Minibinder variants against a Streptomyces DUF5753 protein

The target was a DUF5753 domain-containing protein from Streptomyces, possibly a single domain of it.

Target sequence: MSDEMAVIAARCRAEGGLTKATLGELREQLGYGKLGKWVLVEVAEAIKDAGLGYFPLAPLDPKHNETPRKEQSVWIFDASEGDLRCQVIEIVLDPRDYLDEDVRSILNGVAGGDSEALTAEQKLERIREIVSPDTSA

Starting binder sequence: QLAGMSEEEKEEIYDEFEMNFIDTIANGLKKAKSPEDLKELLEKALKMIIKFRKTMDEEDFEKFYEEFAEDIIIDVLLLIKKLERLQSQ

Structure prediction before any mutation:
């Protein structure tokens, strides 16, 4: 668990689950003065460790961003489990893993309120429906 | 679908998809009056993305996303924001 992105995470929650952050400020959260390729990798990992996601992917990918600049930015989003926003963003970021029925299930409220009443078996069944490799292939 | 096309022809297809995507959302937002209308619009938008993904191999998809992913995600998040606003009224 990382506290390094606590400021960004708090800002993200305060702004409705989506905020914009520059590479400069992200590296500062980790205590770095420069944007090297290892810093980009560590920033991306720290974002994920904080329960956040980011897009686009390229600014924090050393293969696609060989000359990182502090003014470059990414959007940061709350990647909390069960959040409609998170589920929808994951569909957009990697559509291969989803079918039309997955979309309908998510939007028809399978995620809303149900988790409060679900048994362990029901939670496992919902997880299988969302992440099944056979249905996502 | 994209197989056999030049890179320039692929770029035209990407631009056309994004224009259609934006038009779909804009027109749907003008007509939407209830949370259910916005859920249906969001479902349509996500299905467009899933369908379009099937036309591309991994390399094409990565190129498409480098150029268009931010705009697509922002549009989808605006739909979610409006849905949340209507549900809270």
């Amino acid at each position: 668990m990382s506290d390094e992105m606590a400021v960004i995470a708090a800002r993200c929650r305060a702004e409705g689950g989506l905020t914009k952050a520059t590479l400069g400020e992200l590296r500062e959260q980790l205590g770095y003065g420069k944007l090297g390729k290892w810093v980009l990798v560590e920033v991306a990992e720290a974002i994920k460790d904080a329960g956040l996601g980011y897009f686009p992917l390229a600014p924090l990918d050393p293969k696609h961003n060989e000359t990182p600049r502090k003014e470059q930015s990414v959007w940061i989003f709350d990647a909390s489990e069960g959040d409609l926003r998170c589920q929808v963003i994951e569909i957009v970021l990697d559509p291969r893993d989803y079918l039309d029925e997955d979309v309908r299930s998510i939007l028809n409220g399978v995620a809303g309120g149900d988790s409060e009443a679900l048994t362990a078996e029901q939670k496992l069944e919902r997880i299988r429906e969302i992440v099944s490799p056979d249905t996502s292939a | 679908q994209l197989a056999g096309m030049s890179e320039e022809e692929k770029e035209e297809i990407y631009d056309e998809f994004e224009m259609n995507f934006i038009d779909t959302i804009a027109n749907g937002l003008k007509k939407a009056k209830s949370p259910e209308d916005l859920k249906e619009l969001l479902e349509k938008a996500l299905k467009m993305i899933i369908k379009f993904r099937k036309t591309m191999d991994e390399e094409d998809f990565e190129k498409f996303y480098e150029e268009f992913a931010e705009d697509i995600i922002i549009d989808v998040l605006l739909l979610i924001k409006k849905l949340e606003r209507l549900q809270s009224q």

All structures and effects described here came from computation, and none was measured in an experiment.

The first variant had arginine in place of Lys54, a residue in the binder's second helix with no steady target contact. The change was not predicted to alter affinity appreciably. Arg54 formed a salt bridge with the target's Asp100, which apparently added little, perhaps because water competes for exposed charges. The starting design remained the incumbent.

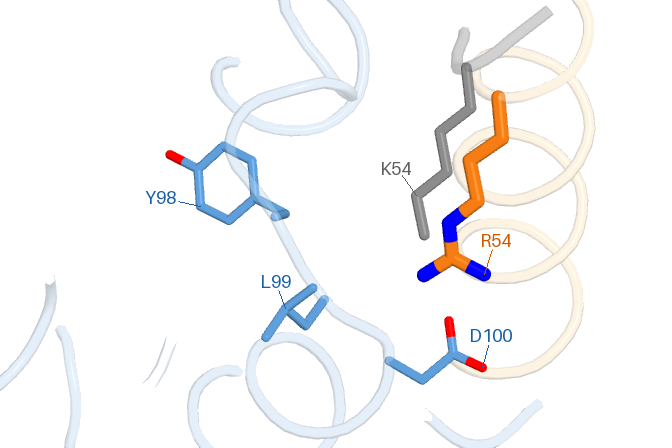
Arginine (orange) in place of Lys54 (gray), with the target's Tyr98, Leu99 and Asp100 (blue). Each close-up shows one of several predicted models, with close polar atoms joined by dashes; the text counts only contacts that most of the models share.

Isoleucine was tried in place of Leu42, which rested against the target's Val88 and Leu107 from the second helix. There was reason to expect binding to be neither stronger nor weaker. Ile42 kept Leu107 but lost Val88, while the binder's Ile80 reached the target's Leu84, so one hydrophobic contact may have offset another. The incumbent stayed.

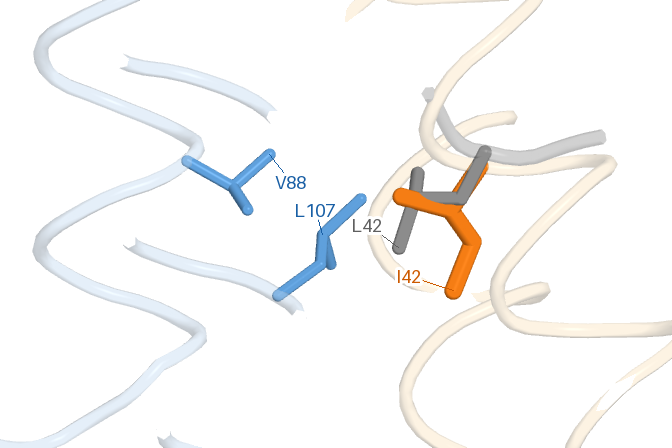
Isoleucine in place of Leu42, with the target's Val88 and Leu107.

In the third helix, arginine went in place of Ile73, which lay on the target's Phe55, Val92 and Leu93. This left a much weaker predicted binder, and it was dropped. No reliable pose emerged, probably because a charged group would have to shed its water in a hydrophobic patch with nothing to pair with.

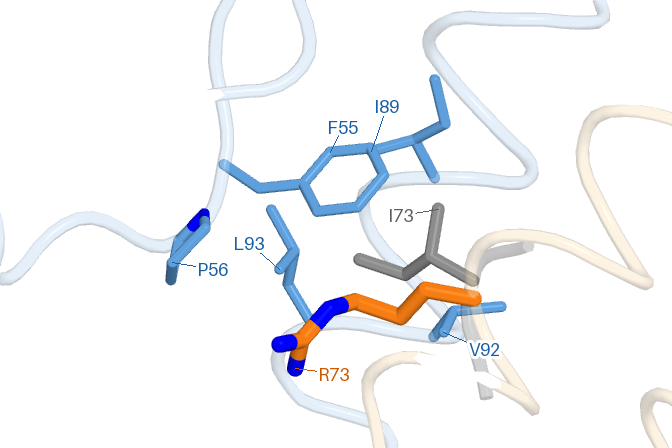
Arginine in place of Ile73, with the target's Phe55, Pro56, Ile89, Val92 and Leu93.

One turn along, arginine was put in place of Val76, which touched the target's Val88 and Val92. The mutation greatly decreased computed affinity and was not kept. The binder could not be placed with confidence. A long, charged side chain was presumably a poor match for two nonpolar valines.

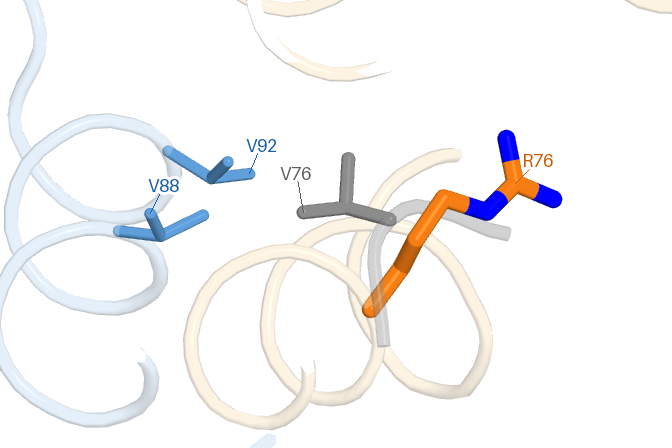
Arginine in place of Val76, overlaid on the earlier pose, with the target's Val88 and Val92.

Another variant had phenylalanine in place of Leu46, which sat among the target's Val88, Ile91 and Val103 on the second helix. Binding was expected to be much weaker, so the incumbent stood. The model gave no dependable complex. Since phenylalanine is also hydrophobic, the likely problem was fitting its broad, rigid ring into a space that suited leucine.

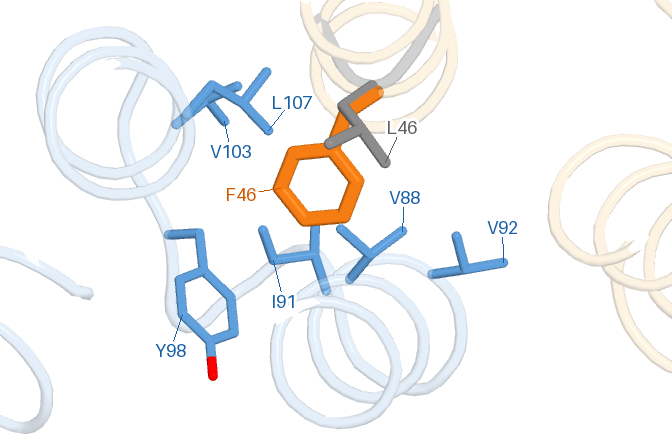
Phenylalanine in place of Leu46, overlaid on the earlier pose, with target residues including Val88, Ile91 and Val103.

Lysine was tried in place of Arg53, a second-helix residue lying against the target's Pro95 and Arg96, close to the latter's like charge. The result was a far weaker predicted binder with an uncertain pose, and it was set aside. The charge was unchanged, so arginine's flat guanidinium group, which can stack on neighboring side chains, may have been what mattered.

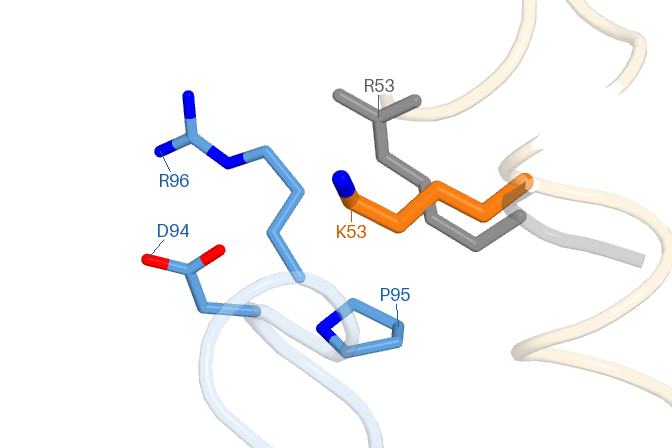
Lysine in place of Arg53, overlaid on the earlier pose, with the target's Asp94, Pro95 and Arg96.

Leucine went in place of Glu70, which lay against the target's Trp75 from the third helix and hydrogen-bonded to it. Predicted affinity fell sharply, and the mutation was discarded. No trustworthy pose was found. Leucine cannot accept a hydrogen bond from the indole NH, which suggested that this spot needed a polar partner.

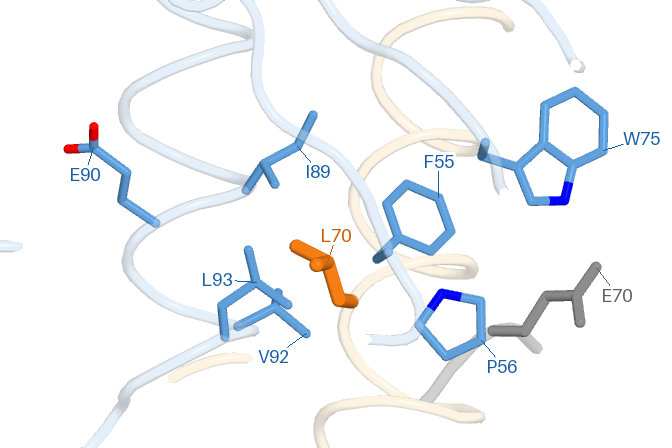
Leucine in place of Glu70, overlaid on the earlier pose, with target residues including Phe55, Pro56 and Trp75.

One variant combined lysine in place of Leu46, asparagine in place of Lys47 and alanine in place of Leu83. Leu46 met the target's Val88, Ile91 and Val103, Lys47 lay against its Asp100 and near its Arg104, and Leu83 in the third helix only grazed its Leu84. There was reason to expect much weaker binding, and none was kept. The pose was unresolved. Burying a charge at position 46 was a plausible cause, though the mutations could not be judged separately.

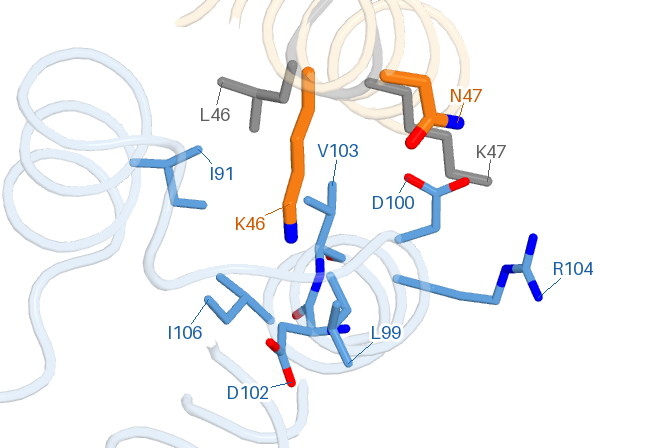
Lysine in place of Leu46 and asparagine in place of Lys47, overlaid on the earlier pose, with target residues including Ile91, Asp100, Val103 and Arg104.

Arginine alone was then put in place of Lys47, between the target's Asp100 and Arg104. This left a weaker predicted binder, and the incumbent held. The complex was again uncertain, so no contacts could explain the result, although a bulkier cation may have been harder to accommodate beside Arg104.

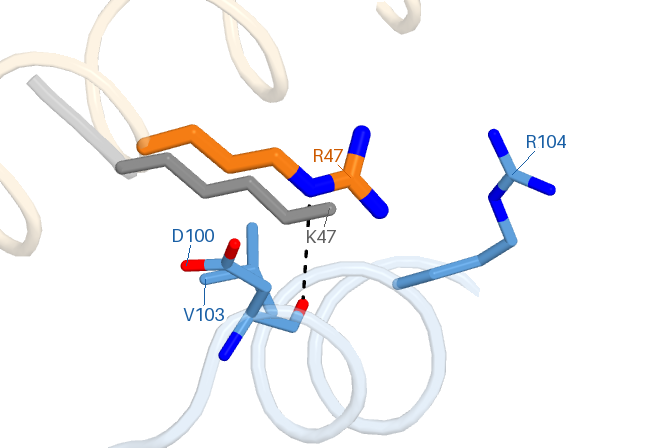
Arginine in place of Lys47, with the target's Asp100, Val103 and Arg104.

Glutamine was tried in place of Ala69, a third-helix residue with no steady target contact. The change greatly increased predicted affinity, and this variant became the incumbent. Gln69 lay against the target's Pro56 and Leu93 and hydrogen-bonded to the backbone of its Leu57. The binder's Ile74 also gained the target's Phe55, while Tyr65 lost Leu93 and Glu84 lost its salt bridge to Arg85. Glutamine probably succeeded by spanning a gap and bringing an amide to the loop backbone beyond it.

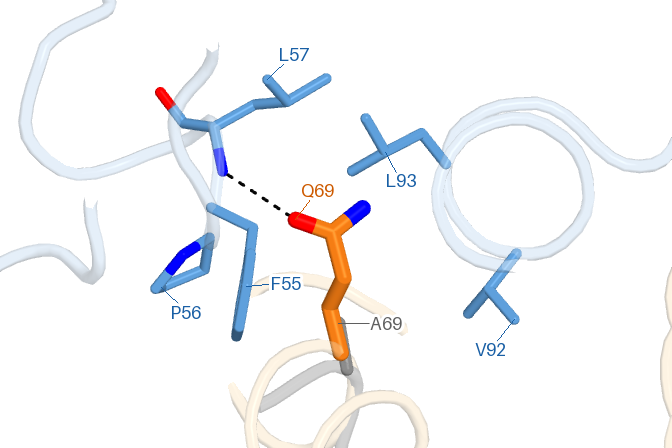
Glutamine in place of Ala69, with the target's Phe55, Pro56, Leu57, Val92 and Leu93.

On this incumbent, arginine again went in place of Lys54, which still lacked a steady contact. Binding was expected to be about as strong as before, and lysine stayed. Arg54 merely brushed the target's Tyr98, Leu99 and Asp100, with no salt bridge this time.

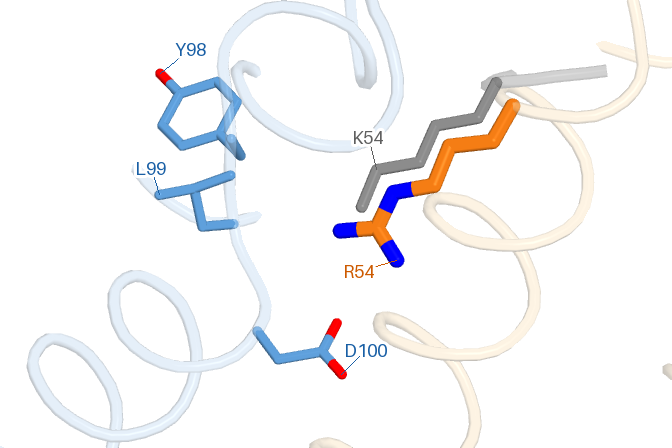
Arginine in place of Lys54, with the target's Tyr98, Leu99 and Asp100.

Isoleucine was put in place of Gln69, the residue touching the target's Pro56 and Leu93 and bonded to its Leu57 backbone. This made a much weaker predicted binder, so glutamine was retained. No reliable pose remained. Isoleucine could not make the hydrogen bond, but neither could the original alanine, so its branching near the backbone may also have crowded the site.

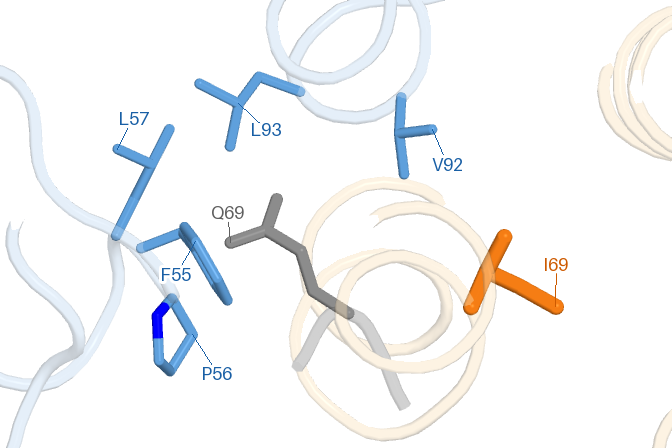
Isoleucine in place of Gln69, overlaid on the earlier pose, with the target's Phe55, Pro56, Leu57, Val92 and Leu93.

Leucine went in place of Val76, which in the incumbent touched the target's Val88. The mutation increased computed affinity and was carried forward. Leu76 touched the same valine, and the binder's Ile73 lost the target's Leu93, so the contacts did not explain the gain. Leucine may have fitted more snugly or steadied the helix better than valine, while avoiding the charge that arginine had brought.

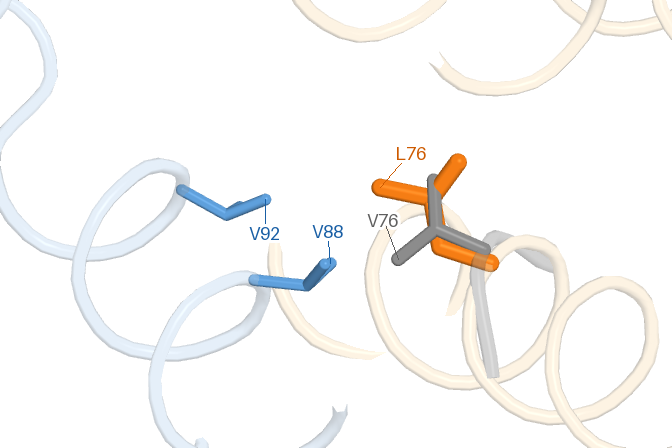
Leucine in place of Val76, with the target's Val88 and Val92.

With Leu76 present, arginine was tried in place of Lys54, still without a steady partner. There was no reason to expect stronger or weaker binding, and the incumbent was unchanged. Arg54 only skimmed the target's Tyr98, Leu99 and Asp100, probably too loosely to matter.

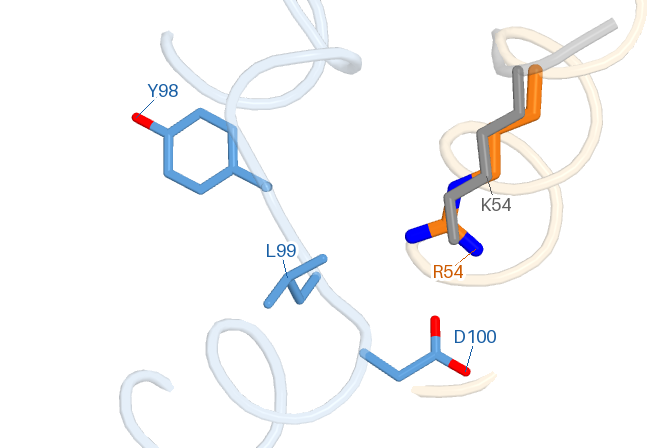
Arginine in place of Lys54, with the target's Tyr98, Leu99 and Asp100.

Lysine went in place of Glu43, a second-helix residue that lay on the target's Val103 and Leu107 and formed a salt bridge with its Arg104. This left a weaker predicted binder and was not adopted. Lys43 kept both hydrophobic contacts but lost the salt bridge, the likely cost of reversing the charge. Elsewhere, the binder's Ile73 and Ile80 gained the target's Leu93 and Arg85 respectively, and Gln69 lost Pro56.

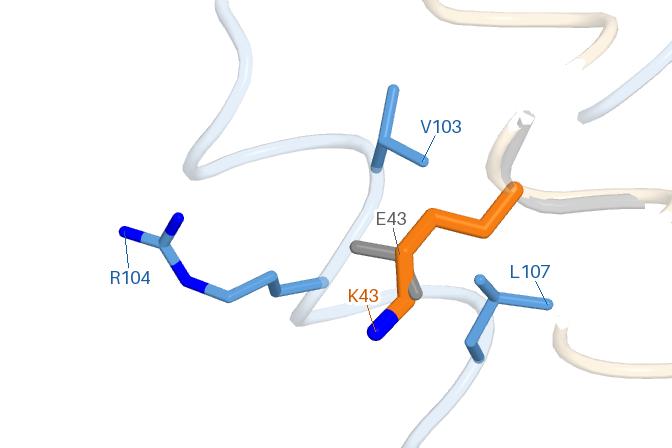
Lysine in place of Glu43, with the target's Val103, Arg104 and Leu107.

Another variant had asparagine in place of Leu42, tyrosine in place of Glu58 and histidine in place of Glu66. Leu42 touched the target's Leu84, Val88 and Leu107, while in the third helix Glu58 formed a salt bridge with its Arg96 and Glu66 rested on its His64. Together the mutations greatly decreased predicted affinity and were dropped. Asn42 kept only Leu107, Tyr58 touched Arg96 without a salt bridge, and His66 met the target's Ala58 and His64. Lost hydrophobic contact and lost charge pairing could both have contributed, but neither was isolated.

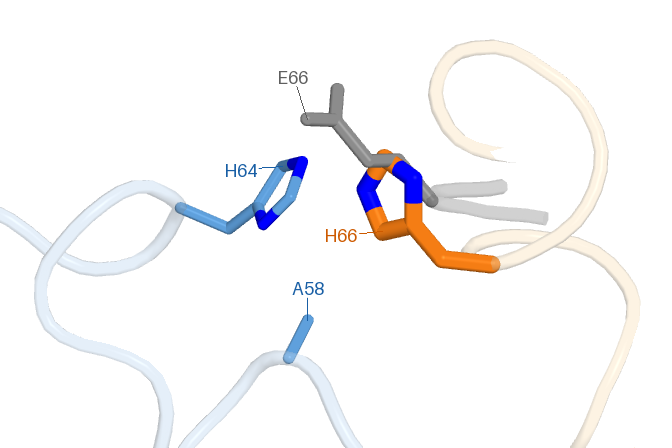
Histidine in place of Glu66, with the old binder overlaid on the new pose, beside the target's Ala58 and His64.

Isoleucine in place of Pro35, serine in place of Asp57 and leucine in place of Ile74 were tried together. Pro35 in the second helix and Asp57 in a binder loop had no steady contacts, and Ile74 lay on the target's Phe55 and Trp75. There was reason to expect stronger binding, and the variant became the incumbent. Ile35 reached the target's Gly112, Ser57 stayed clear, and Leu74 kept both aromatic partners. The binder's Lys39 and Gln87 gained hydrogen bonds to the backbone of the target's Leu107 and Ala111 respectively, and Ile73 regained Leu93, while Glu66 lost its hold on His64 and Leu77 lost Phe55. Closer contact around the target's Gly112 loop may have helped, but no single mutation could be credited.

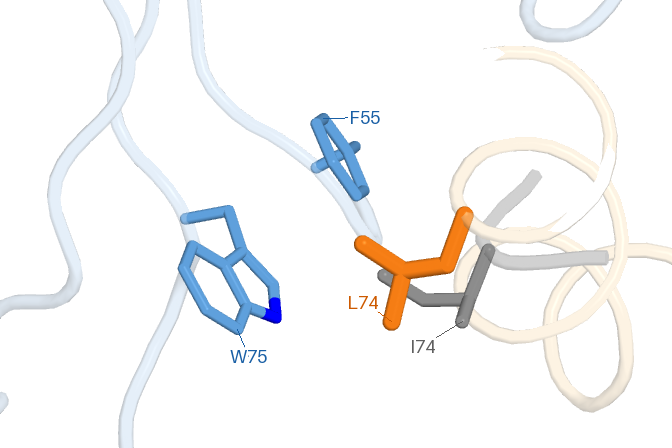
Leucine in place of Ile74, with the target's Phe55 and Trp75.

In this background, arginine went in place of Lys54, which had no lasting target contact. The variant was predicted to be an equally good binder and was not taken up. Arg54 again just grazed the target's Tyr98, Leu99 and Asp100, consistent with a position at the rim of the interface.

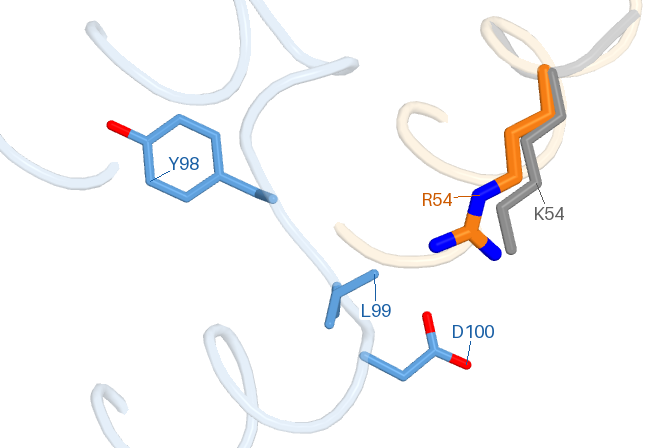
Arginine in place of Lys54, with the target's Tyr98, Leu99 and Asp100.

Tyrosine was tried in place of Glu66, which now only brushed the target's Pro56, Leu57, Ala58 and His64. The change did not noticeably alter predicted affinity, and the incumbent stayed. Tyr66 settled against Ala58 and His64, and the binder's Leu77 regained the target's Phe55. The added contact on this loop may have been too exposed to count for much.

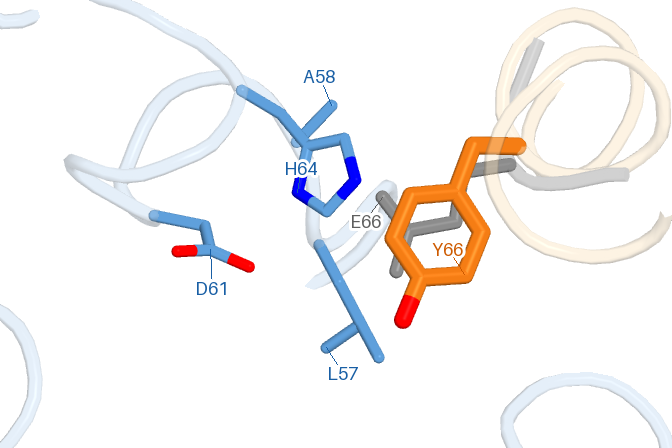
Tyrosine in place of Glu66, with the target's Leu57, Ala58, Asp61 and His64.

The best design overall carried Ile35, Ser57, Gln69, Leu74 and Leu76. Its interface was modelled with confidence, and it was predicted to bind much more strongly than the starting design.

Final binder sequence: QLAGMSEEEKEEIYDEFEMNFIDTIANGLKKAKSIEDLKELLEKALKMIIKFRKTMSEEDFEKFYEEFQEDIILDLLLLIKKLERLQSQ

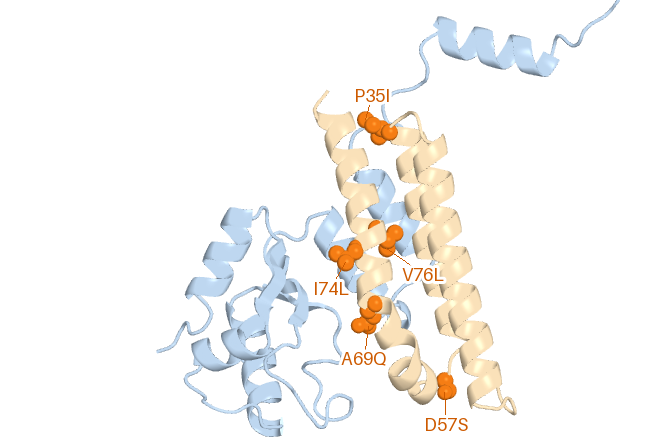
The whole final complex, with the target in pale blue, the binder in pale orange and the side chains that differed from the start as orange spheres.

The predictions favored aliphatic side chains from two binder helices covering the target's Val88, Ile91, Val92, Leu93, Val103, Leu107 and Phe55. That meant leucine or isoleucine at binder position 42, leucine at 46, isoleucine at 73, and leucine in preference to valine at 76. Around this core they favored particular polar partners: Gln69 for the target's Leu57 backbone, which gave the largest predicted gain, Glu70 for its Trp75 and Glu43 for its Arg104. Arg53 and Lys47 were best left alone, since even swaps that preserved their charge fared badly. Ile35, Ser57 and Leu74 were supported only as a set, and the single mutations at 54 and 66 made little difference. The changes to avoid were arginine at 73 or 76, a bulky ring at 46, a positive charge at 43, and branched hydrophobic residues in place of the hydrogen-bonding side chains at 69 and 70.